Side-chain preferences of a minibinder against the RCK C-terminal domain of BF1818

A lone arginine, carried on a strand among serines and aliphatic side chains, distinguished the site examined here. The target was the RCK C-terminal domain of BF1818, an uncharacterized transporter from Bacteroides fragilis. Every structure and binding outcome described below was predicted by computation, and none was measured.

Target sequence: LEVQEKDDANKTYIAAFQVHNPAIFNKSIKDIAHMSYPKFVISRLWRDGNVSIPTSEKIIKEGDRLLVVTSEKDALALTVLFGE

Starting binder, 65 residues: MSKREFLIKELFESAKFITGGNKKALEILKKLKEKKISLKDAKKYFEENYDDENFFRFFDLLKEQ

This is the structural model for those sequences.
Amino acid sequence: LEVQEKDDANKTYIAAFQVHNPAIFNKSIKDIAHMSYPKFVISRLWRDGNVSIPTSEKIIKEGDRLLVVTSEKDALALTVLFGE
Amino acid sequence: MSKREFLIKELFESAKFITGGNKKALEILKKLKEKKISLKDAKKYFEENYDDENFFRFFDLLKEQ
């Protein structure tokens, strides 16, 4: 997924990430958010050919594809967090 | 669709799921879309009535728009 080219740090950044960073495997969205200072919302989750809307309690697994909404200033940090 | 419009759409869809289609909750979001209630007040309603931190961050991101 391409990084958006805007240099306005407060604009919304929307991207799909595939989960490849072992540090977040088997953690809930709540736990992942607490280990990261950037603010984000995970609005959709694709797993095993299904799409769902996750709650904070949803456990994230290796290979999940997530639709993530954040601010452009935080996009690089979230790329590292998820491991796109 | 603009990024703000997309974010508002995702907020509504997530709210339907998180609240189980609660009429009052969706009315609050309708008022927010119509600019009849502030982001702060809408967020407060959801924080007081629901327990989903991932969902609450929608309001923070909309404020940054």

The binder faced the target with helix 1, helix 4 and nearby loop residues. Each variant was made from, and compared with, the best design so far, termed the incumbent. All substitutions were in the binder.

1. E53Y and R57W, both in helix 4, came out far behind the starting design in the prediction. The glutamate had hydrogen-bonded to target H34, and the arginine to the backbone of target F40. The variant could not be placed reliably on the target, and the two substitutions could not be judged separately.

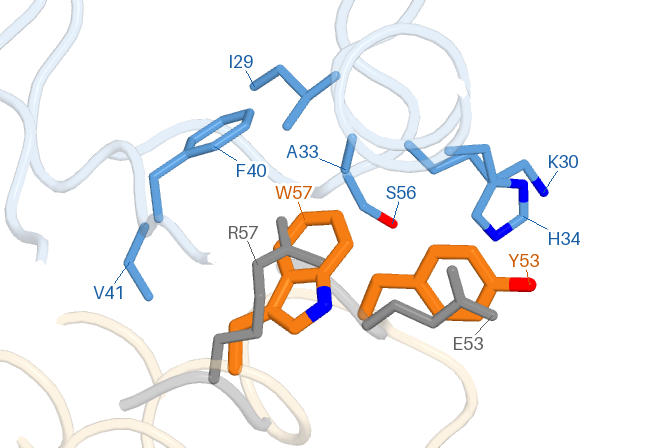
Binder substitutions E53Y and R57W near target K30, H34 and F40, with old side chains in gray, new ones in orange and target residues in blue. These views use one predicted model apiece and draw its polar contacts as dashes; the text follows the consensus of the predictions, so the two can differ.

2. E10Y, in helix 1, was predicted to diminish binding greatly. Binder E10 had formed a salt bridge with target R44, the arginine of the site, and with tyrosine no dependable complex emerged. The negative charge probably helped to anchor this helix, although the bulk of the ring may also have mattered.

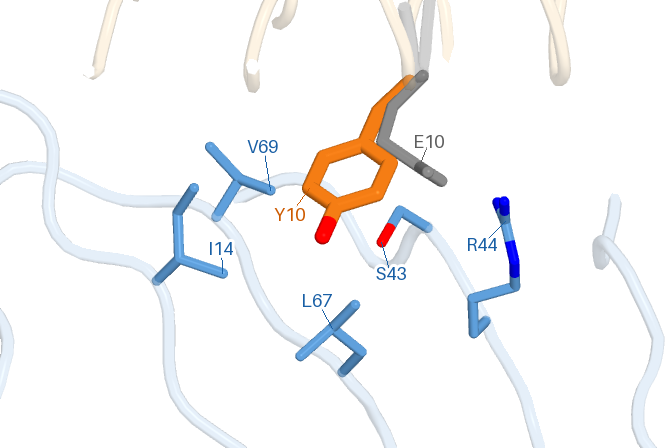
Binder substitution E10Y beside target I14, S43 and R44.

3. S14H and F17V, in helix 1, were superior by the score, and both were carried forward. The serine had only grazed target S43 and I53, whereas histidine lay against both and hydrogen-bonded to the S43 backbone. Valine kept the phenylalanine's contact with target I53 but gave up T55. The longer reach of histidine plausibly helped, though neither substitution was tested alone.

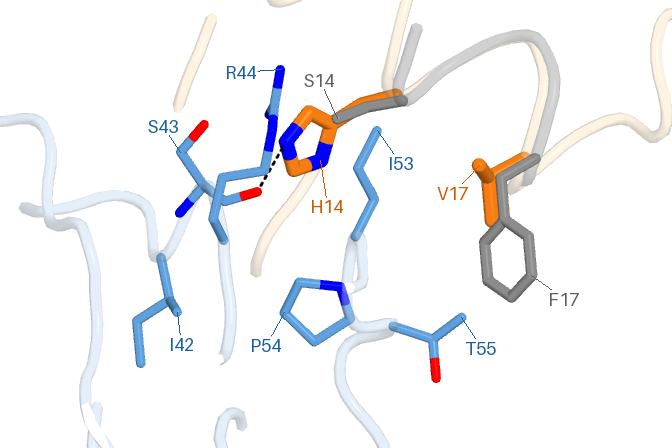
Binder substitutions S14H and F17V with target S43, I53 and T55.

4. L61T, in helix 4, was expected to enhance affinity and joined the incumbent. Leucine had touched target V69 and T70, while threonine reached only V69, which hardly explained the gain. The benefit may have been indirect, since binder R57 recovered its hydrogen bond to the target F40 backbone and binder N54 settled against target I42.

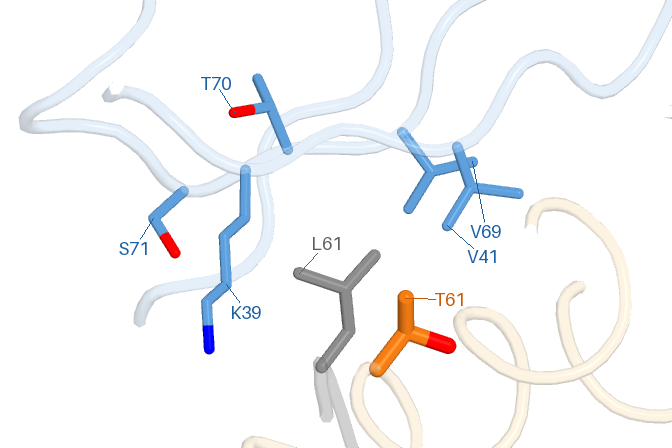
Binder substitution L61T near target V41, V69 and T70.

5. F58L, in helix 4, left predicted binding about the same and was not retained. Phenylalanine had rested on target V41 and S43, and leucine kept only V41. A smaller hydrophobic side chain apparently sufficed to cover that valine.

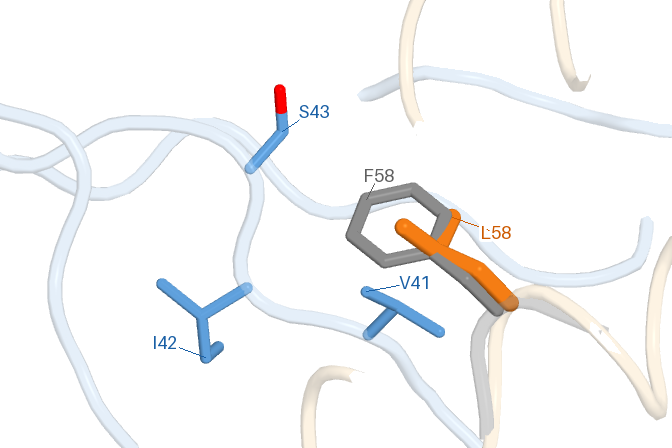
Binder substitution F58L beside target V41, I42 and S43.

6. H14Y with R57K proved far inferior by the score. Tyrosine bonded to the backbone of target P54 in place of S43, and binder E10 also lost its hydrogen bond to target S43. Lysine lay on target V41 without the arginine's bond to the F40 backbone. Both substitutions thus removed backbone hydrogen bonds, and either could have been responsible.

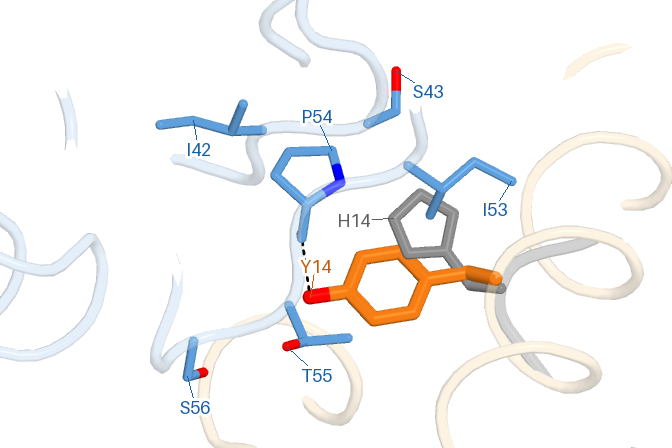
Binder substitution H14Y among target S43, I53, P54 and T55.

7. R57E and F58S were expected to reduce affinity sharply. Neither new side chain made more than glancing contact, so the bond to the target F40 backbone and the hydrophobic cover on V41 were both forfeited. Binder H14 also let go of target S43, suggesting that the disturbance had spread to helix 1.

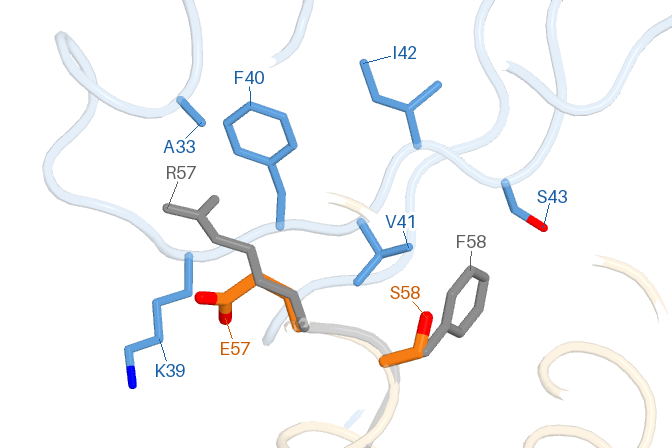
Binder substitutions R57E and F58S with target K39, F40 and V41.

8. V17T, R57L and E64N together came out behind in the prediction. The more polar threonine largely lost the valine's contact with target I53, and the leucine side chain had no donor for the target F40 backbone. Asparagine, at the end of helix 4, gained a hydrogen bond to the target N10 backbone, which seemingly did not compensate.

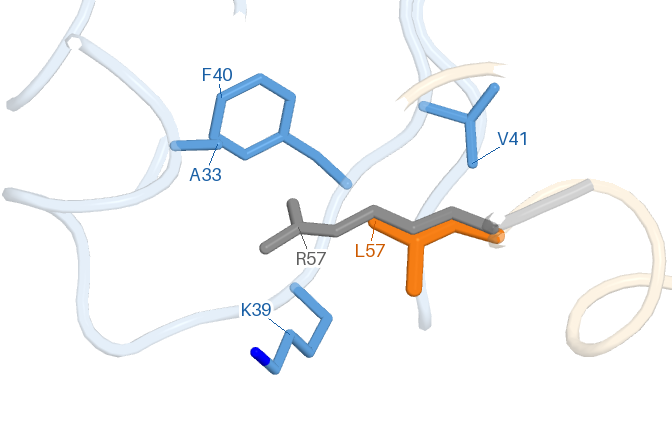
Binder substitution R57L near target K39, F40 and V41.

9. For H14S, E53I and N54L, the prediction was of greatly diminished binding. Serine surrendered the histidine's bond to target S43, and isoleucine kept none of the glutamate's contacts with target K30, H34 and S56. Leucine still touched target I29 and S56 but lacked the asparagine's hydrogen bonds to I42 and S56. The loss of so much polar anchoring was a likely cause, though it could not be assigned to one position.

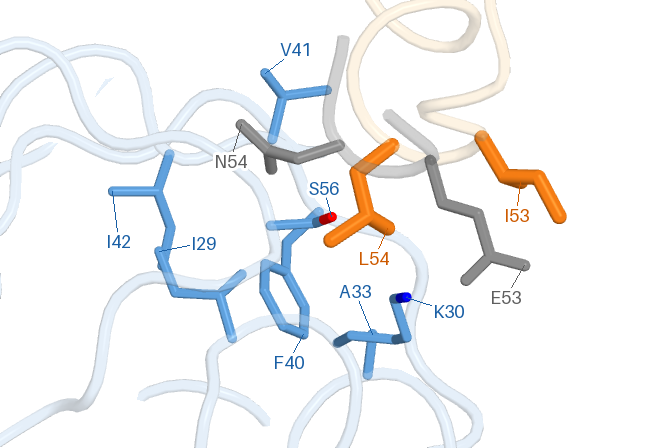
Binder substitutions E53I and N54L with target I29, K30, I42 and S56.

10. K3V, E53P and F58L finished level with the incumbent in the prediction and were set aside. In helix 1, valine traded the lysine's hydrogen bond to the target T12 backbone for packing on that residue. Proline, at the start of helix 4 where its ring is usually tolerated, kept target K30 but lost the bonds to H34 and S56. Leucine again covered target V41. New salt bridges, from binder E13 to target R44 and binder D51 to target K30, may have offset the losses.

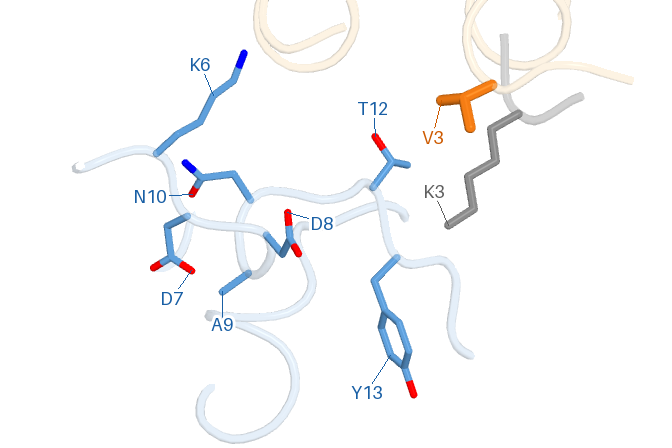
Binder substitution K3V near target N10, T12 and Y13.

11. R57F alone was inferior by the score. The ring spread over target K39, F40 and V41 but could not reproduce the arginine's bond to the F40 backbone, and binder D52 and E53 each lost a hydrogen bond to target S56. Broader packing at this position appeared to be worth less than a well-placed donor.

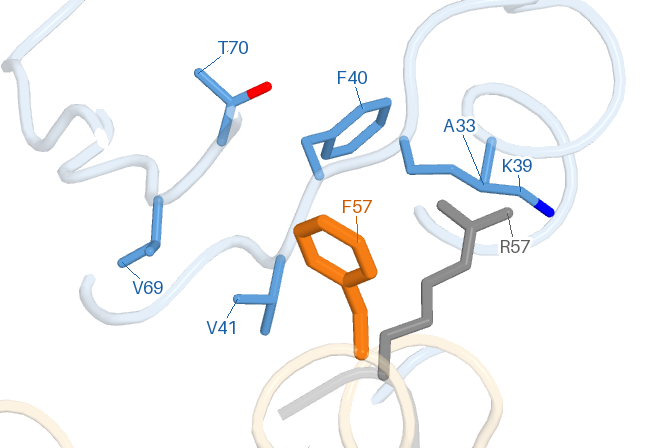
Binder substitution R57F beside target K39, F40 and V41.

12. E10Y paired with F55Y fell far behind in the prediction. The glutamate had engaged both S43 and R44 of the target, whereas binder F55, in helix 4, had merely brushed target S56. No trustworthy binding arrangement was found. Because E10Y alone had done the same earlier, it was the likelier cause.

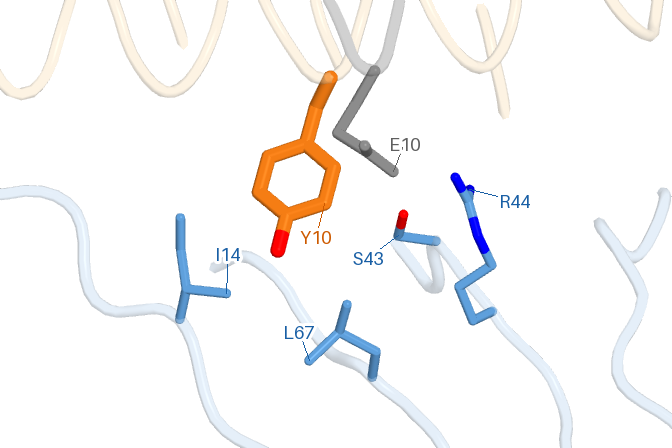
Binder substitution E10Y with target S43, R44 and L67.

13. K3S and D52N were predicted to diminish binding. The short serine lost the lysine's bond to the target T12 backbone. In the loop before helix 4, asparagine preserved the aspartate's hydrogen bonds to target S56 but no longer packed against it, and binder I18 parted from target T55. These small losses, or the removal of the charges, may have accounted for the result.

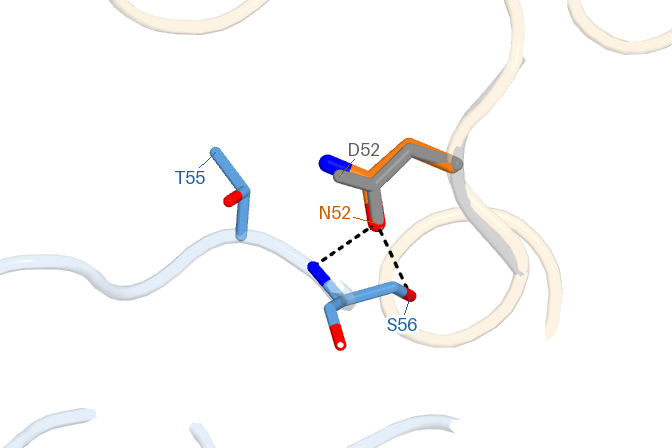
Binder substitution D52N beside target T55 and S56.

14. K3I, F58L and E64A came out ahead in the prediction, and all three entered the incumbent. Isoleucine replaced the lysine's hydrogen bond with packing on target T12, leucine rested on target V41, and alanine removed a glutamate that had scarcely met the target. Binder E13 also gained a salt bridge to target R44. Much the same contacts had appeared in variant 10 without a net benefit, so they did not fully explain the gain.

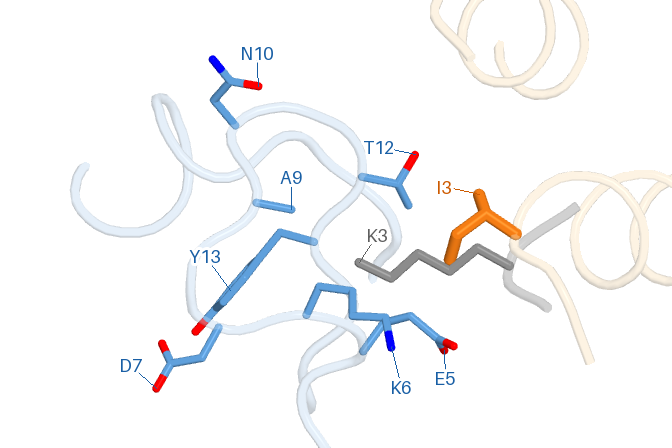
Binder substitution K3I near target N10, T12 and Y13.

15. With F6W and R57W, affinity was expected to drop. The tryptophan in helix 1 touched target I14 and V69, as phenylalanine had. The one in helix 4 lay across target A33, K39 and F40 without the arginine's backbone bond, and the bridge from binder E13 to target R44 disappeared. The pattern echoed R57F, although a cost from F6W could not be excluded.

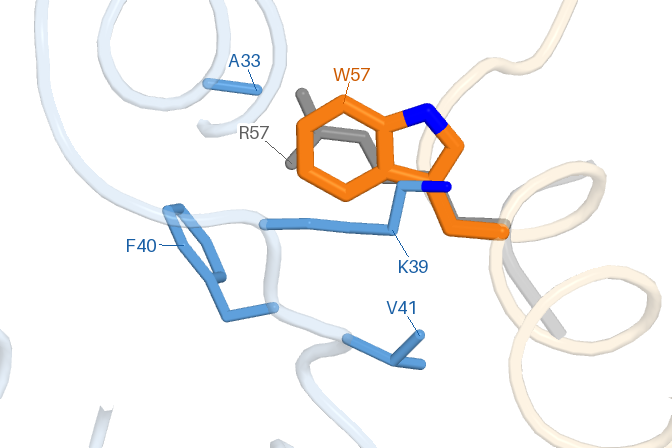
Binder substitution R57W with target A33, K39 and F40.

16. E10D and E53P were about equal to the incumbent by the score and were not adopted. Although shorter, aspartate kept both the hydrogen bond to target S43 and the salt bridge to R44, which suggested that the carboxylate mattered more than its reach. Proline again gave up the bonds to target H34 and S56, while binder D51 paired with target K30.

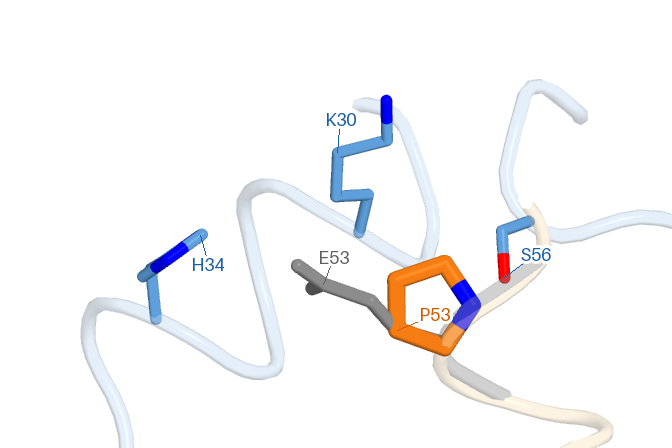
Binder substitution E53P near target K30, H34 and S56.

17. E53P and T61F were predicted to boost binding slightly, and both were kept. Proline retained only target K30. The threonine had by now been making little contact, whereas phenylalanine reached target K39, F40, V41, V69 and T70. This wider packing may have supplied the small gain, but it was not isolated, and the earlier advantage of threonine over leucine argued against a simple preference for bulk.

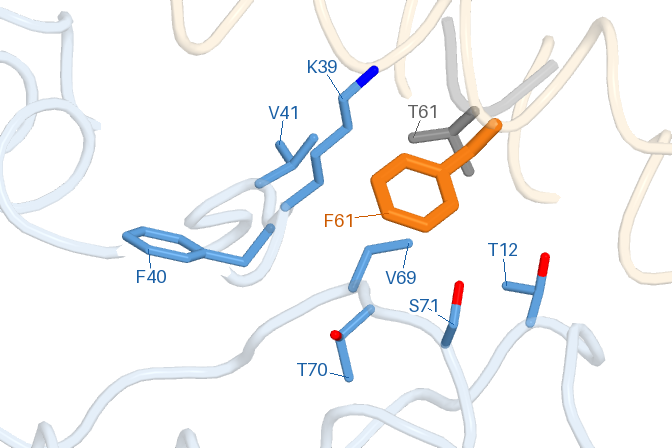
Binder substitution T61F among target K39, F40, V41, V69 and T70.

Variant 17 was the best design overall, finishing far ahead of the start in the prediction, with a confidently modelled interface. It differed from the starting binder by K3I, S14H, F17V, E53P, F58L, L61F and E64A.

Final binder: MSIREFLIKELFEHAKVITGGNKKALEILKKLKEKKISLKDAKKYFEENYDDPNFFRLFDFLKAQ

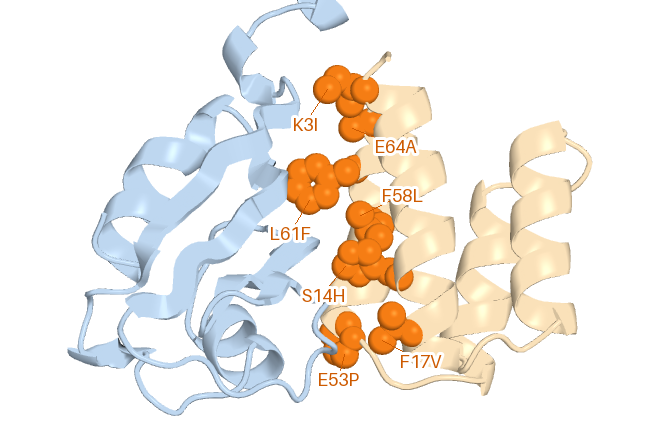
The final complex, with the target in pale blue, the binder in pale orange and the side chains that differ from the start as orange spheres.

The predictions favored a binder that made polar contacts along target residues F40 to R44. This meant a carboxylate at binder position 10 for target S43 and R44, and arginine at binder position 57 for the target F40 backbone. On the weaker evidence of combined substitutions, it also meant binder H14 and N54 for the backbones of target S43 and I42, and binder D52 beside target S56.

Around these anchors, the favored designs placed hydrophobic side chains: binder I3 on target T12, binder V17 on target I53, and leucine or phenylalanine at binder position 58 on target V41. Binder position 61 accepted threonine or phenylalanine, and position 53 glutamate or proline. The predictions most clearly disfavored tyrosine at binder position 10 and phenylalanine at 57, and every other variant that replaced binder R57, H14 or N54 also fell behind.